The target was the peptidoglycan-binding lysin domain protein: MADFQALQEKYKPVVDVIKQFEGHGAKFDGSELVGEQYHLVAHVPSQVVLDRVWDAIKQVDPQYADLKHEITNTGGQEQEYTIAPGDNLSKVSKLFYGNANHYEGIAKASHIANPDKIQVGQKVTVPVLQ

The starting antibody Fv, with its heavy chain (HC) and light chain (LC) each numbered sequentially, was: VH: QVQLQESGPGLVKPSQTLSLTCSFSGFLDPKDKYYVGWIRQPSGKGLEWLAHILWDDGKYYNPSLKSRLTISKDTSKNQVSLKITSVTAADTAVYFCARKPLLKYFAESWGQGTLVTVSS VL: DIQMTQSTSSLSASVGDRVTITCRASQSISGLLNWYQQKPGKAVKLLIYWASSLASGVPSRFSGSGSGTDYTLTISSLQQEDFATYFCQQTDQLPLTFGQGTKLEIK

All structures and outcomes here were computed, so better and worse refer to predicted interfaces rather than measured affinities.

## Round 1: HC Y60Q

The model said HC Y60Q weakened the interface with the target. The tyrosine, in CDR-H2, had rested against target H43 and T74. Glutamine is more polar and lacks the ring's broad face, which may have cost that packing, but the variant could not be placed reliably. The starting sequence remained the working design.

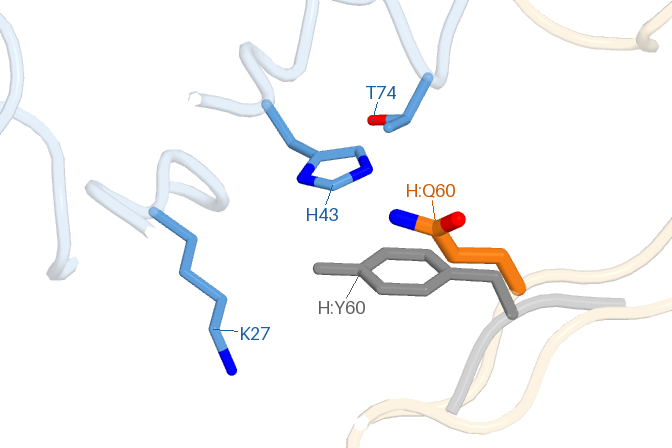
HC Y60Q, with the old side chain in gray, the new one in orange, and target K27, H43 and T74 in blue. Throughout, dashed lines are the polar contacts of just the one model drawn; the description keeps to bonds found in a majority of the models.

## Round 2: HC Y60M and LC L94G

With HC Y60M and LC L94G, interaction with the target was predicted to be strongly disfavoured. LC L94, in CDR-L3, had lain against target T72 and T74 and shared a backbone hydrogen bond with target N73. Glycine removes that side chain and loosens the backbone, while methionine swaps the HC ring for a flexible chain. No trustworthy structure emerged, and neither substitution could be blamed alone.

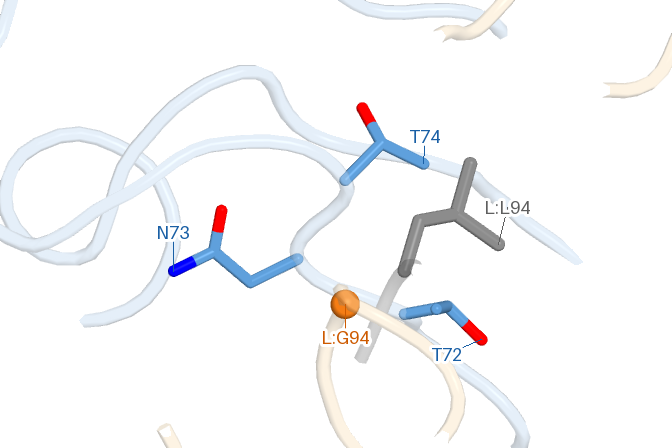
LC L94G beside target T72, N73 and T74.

## Round 3: HC Y60N

Once HC Y60N was introduced, the predicted interaction weakened sharply. The new contacts were again uncertain. Asparagine is polar like glutamine and shorter still, so it was plausibly an even poorer cover for target H43 and T74.

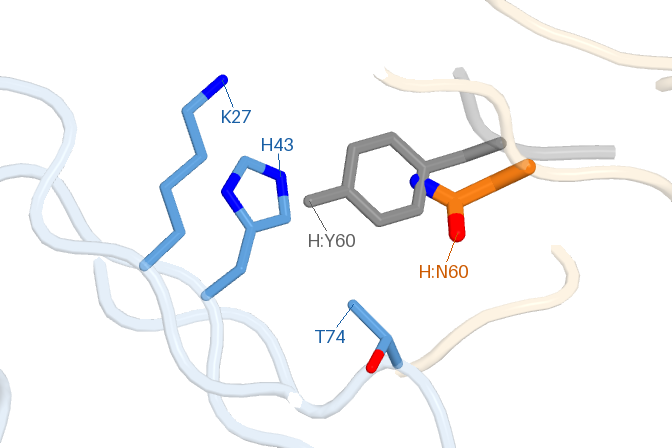
HC Y60N near target K27, H43 and T74.

## Round 4: HC L102H

According to the model, HC L102H left the interface about as strong as before. This CDR-H3 leucine had packed against target D29 and V41, whereas histidine only grazed target E32. The leucine's packing therefore seemed dispensable, though with nothing gained the working design kept it.

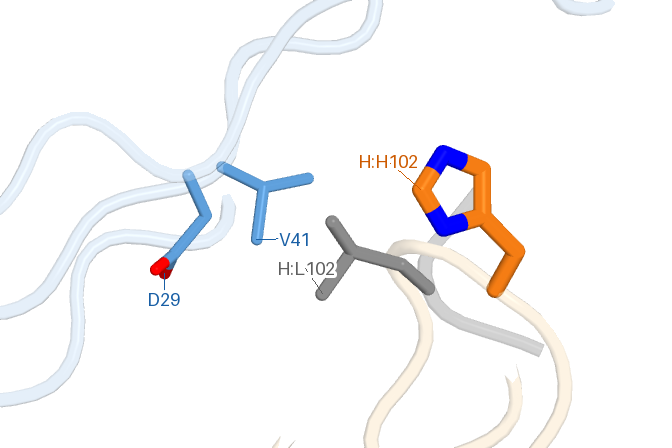
HC L102H with target D29 and V41.

## Round 5: HC G58R and HC A107S

Under the variant combining HC G58R and HC A107S, predicted interaction with the target was strongly favoured. In CDR-H2, glycine had made no lasting contact, but arginine lay along target K27 and formed a salt bridge with target D29, a good use of its long stem and positive tip. HC position 107, in CDR-H3, had no stable contact before or after.

Elsewhere, HC K33 gained a hydrogen bond to the backbone of target D29, and the HC K104 backbone gained one to target E32. Target K27 lost its packing with HC L54 and its salt bridge with HC D56. The benefit could have come from the arginine, an indirect effect of the serine, or both. The pair entered the working design.

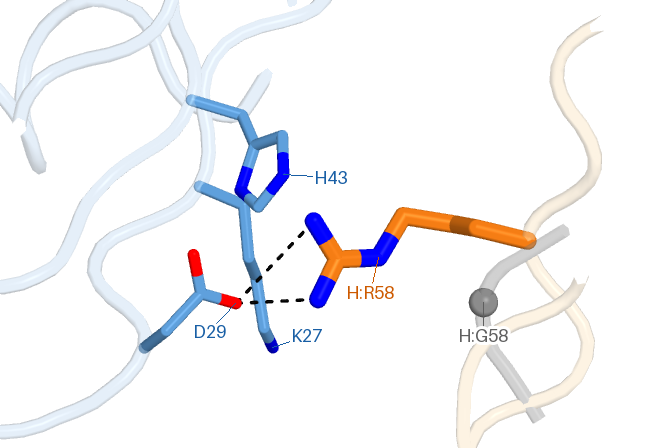
HC G58R near target K27, D29 and H43.

## Round 6: HC Y105D

After HC Y105D went in, the modelled interaction persisted essentially unaltered. The CDR-H3 tyrosine had touched target H39 and E70, hydrogen bonding to the latter, while aspartate made no steady contact. The LC T91 backbone also lost its hydrogen bond to target T72. New packing, of HC W55 against target D29 and HC F106 against target H39, may have compensated. The substitution was not kept.

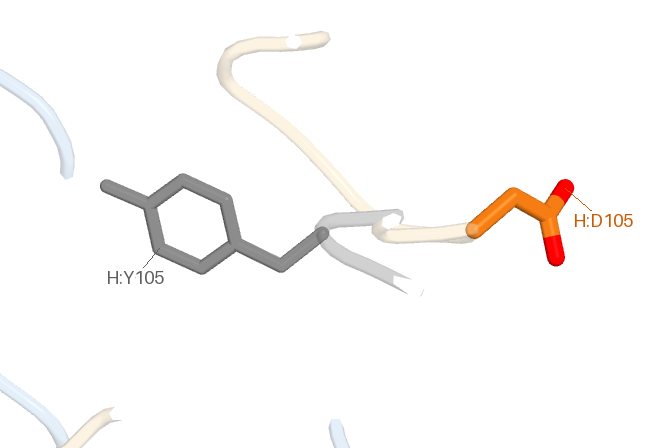
HC Y105D, with the old binder laid onto the new pose and no target residue close enough to draw.

## Round 7: HC L103R

The model said HC L103R greatly weakened the interface. Leucine at this CDR-H3 position had sat against target strand residues S31, E32 and V41, but arginine merely brushed E32. The hydrogen bonds from HC K33 and HC K104 disappeared, as did the contact between HC L102 and target D29.

Fresh packing of HC Y35 against target H43 and HC W55 against target D29 did not make up the difference. A long, charged side chain probably fitted poorly where a compact, nonpolar one had nestled.

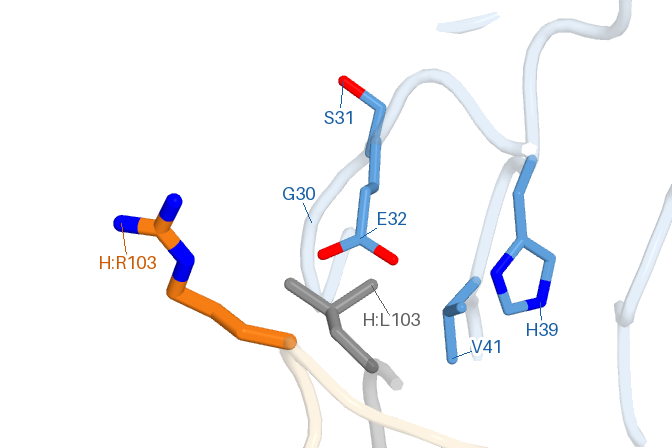
HC L103R among target G30, S31, E32, H39 and V41.

## Round 8: LC D92Y

Under the LC D92Y variant, interaction with the target was predicted to be favoured. The CDR-L3 aspartate had offered only a backbone-to-backbone hydrogen bond with target N73. Tyrosine kept it and also reached a target helix, hydrogen bonding to Q47 and packing against L50. The LC S30 backbone gained a hydrogen bond to target H69 as well.

A ring tipped with a hydroxyl likely suited this mix of nonpolar and polar neighbours. LC Y92 joined the working design.

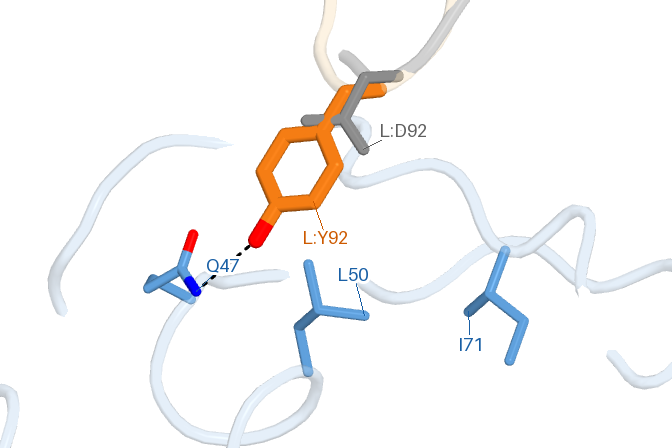
LC D92Y with target Q47, L50 and I71.

## Round 9: HC Y60L

Once HC Y60L was introduced, the predicted interaction held roughly steady. Leucine leaned on target T74 as tyrosine had, although HC K33 lost its hydrogen bond to target D29. Compared with glutamine and asparagine, admittedly tried in an earlier background, this suggested that nonpolar bulk mattered more than the ring itself. Tyrosine stayed.

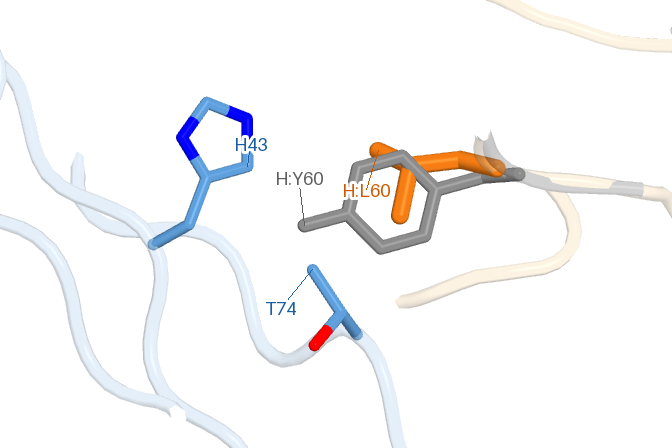
HC Y60L beside target H43 and T74.

## Round 10: HC K33T

In the model, HC K33T left the strength of the interface intact. The CDR-H1 lysine had donated a hydrogen bond to the backbone of target D29, and the shorter threonine found no lasting partner. Such a bond from a flexible side chain may be worth little in competition with water. The working design was unchanged.

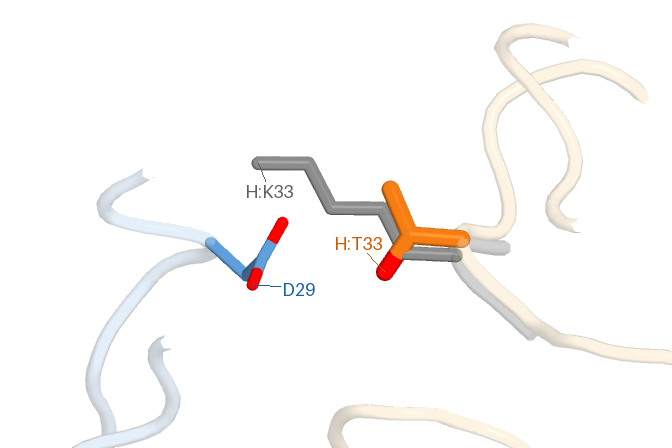
HC K33T near target D29.

## Round 11: HC W55H

With HC W55H, predicted interaction with the target was largely unaffected. The CDR-H2 tryptophan had rested on target D29, while histidine made no consistent contact. HC D56 came close to the like-charged target D29, and LC S30 lost its bond to target H69. These changes looked unfavourable, so the contacts did not explain the tie. Tryptophan was retained.

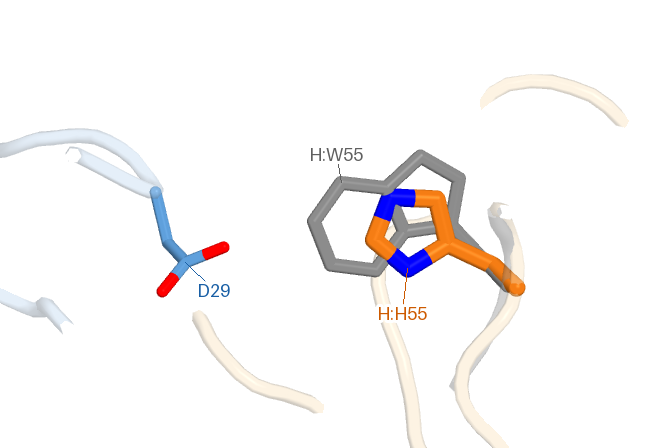
HC W55H near target D29.

## Round 12: LC L32N and LC Q93S

Once LC L32N and LC Q93S were introduced, the computed interaction stayed about the same. In CDR-L1, leucine's packing against target H69 and E70 gave way to a hydrogen bond from asparagine to H69. In CDR-L3, serine touched target N73 as glutamine had, and elsewhere LC S30 picked up contact with target W54. It looked like an even trade, and neither substitution was carried forward.

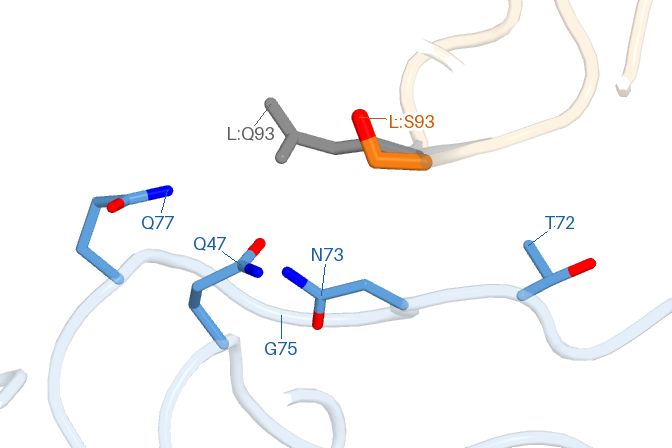
LC Q93S with target Q47, T72, N73, G75 and Q77.

## Round 13: HC R58G and HC Y60F

The model said HC R58G and HC Y60F together left the interface about as strong. Returning to glycine removed the arginine's contacts with target K27 and D29, but HC D56 recovered its salt bridge to K27. Phenylalanine covered target H43 as well as T74, while LC S30 lost its bond to target H69.

Arginine was thus not essential in this setting, perhaps because its neighbours compensated, which argued against giving it sole credit for round 5. The working design stood.

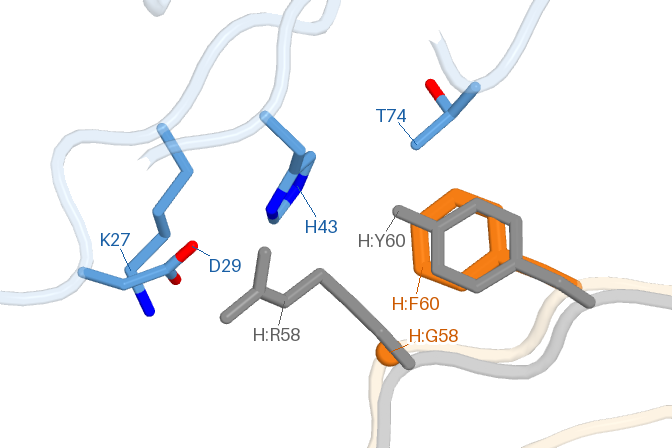
HC Y60F and HC R58G with target K27, D29, H43 and T74.

## Round 14: HC R58K and HC Y105D

Under the variant pairing HC R58K with HC Y105D, modelled interaction was essentially unaffected. Lysine still lay against target K27 but lacked the salt bridge to target D29, and aspartate gave up tyrosine's contact with target E70. The LC S30 bond to target H69 also went.

Possibly in compensation, HC D56 paired with target K27, HC Y60 reached target H43, and HC L103 touched target V41. Neither substitution was adopted.

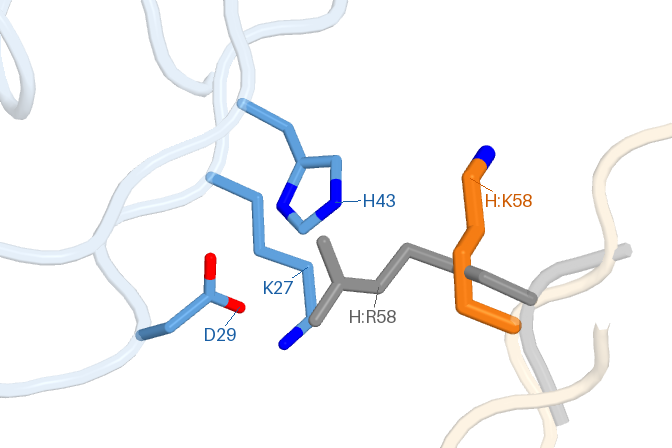
HC R58K near target K27, D29 and H43.

## Round 15: HC K33Y and HC L103H

Once HC K33Y and HC L103H were introduced, the predicted interaction weakened severely. The lysine had bonded to the backbone of target D29 and the leucine had sat against target S31 and E32, but the variant's placement was too uncertain to read new contacts. Rounds 7 and 10 made the loss of leucine the likelier cause, although a bulky tyrosine at HC position 33 could also have hurt.

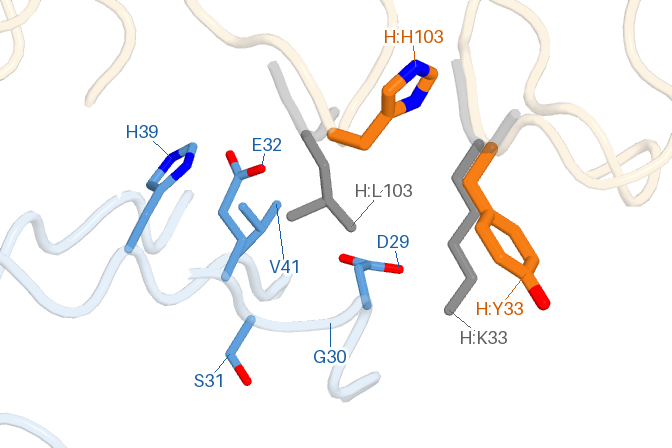
HC L103H and HC K33Y, with the variant laid onto the earlier design's pose, beside target D29, G30, S31, E32, H39 and V41.

## What the predictions favoured

The best design carried HC G58R, HC A107S and LC D92Y, and its confidently predicted interface ranked far above that of the start: VH: QVQLQESGPGLVKPSQTLSLTCSFSGFLDPKDKYYVGWIRQPSGKGLEWLAHILWDDRKYYNPSLKSRLTISKDTSKNQVSLKITSVTAADTAVYFCARKPLLKYFSESWGQGTLVTVSS VL: DIQMTQSTSSLSASVGDRVTITCRASQSISGLLNWYQQKPGKAVKLLIYWASSLASGVPSRFSGSGSGTDYTLTISSLQQEDFATYFCQQTYQLPLTFGQGTKLEIK

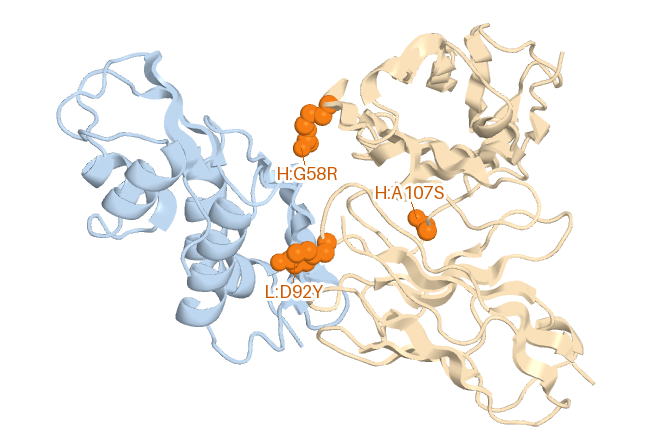
The whole final complex, with the target in pale blue, the binder in pale orange and side chains that differ from the start as orange spheres.

The predictions favoured nonpolar packing on the target's strands and adjoining loop: leucine at HC 103 against target S31 and E32, and tyrosine, phenylalanine or leucine at HC 60 against target T74. They also favoured tyrosine at LC 92, reaching target Q47 and L50, the only gain traced to a single substitution. LC Y92 and LC L94 held target N73 through backbone hydrogen bonds.

HC R58 and HC S107 were favoured as a pair, although lysine or glycine at HC 58 was tolerated alongside other changes. HC positions 33, 55, 102 and 105 each accepted a replacement, as did LC 32 and 93 together, so a visible contact was not always an important one.

The choices to avoid, by these predictions, were polar amides at HC 60 and arginine at HC 103. Histidine at HC 103 and glycine at LC 94 also looked risky, though each was tried only with a second substitution.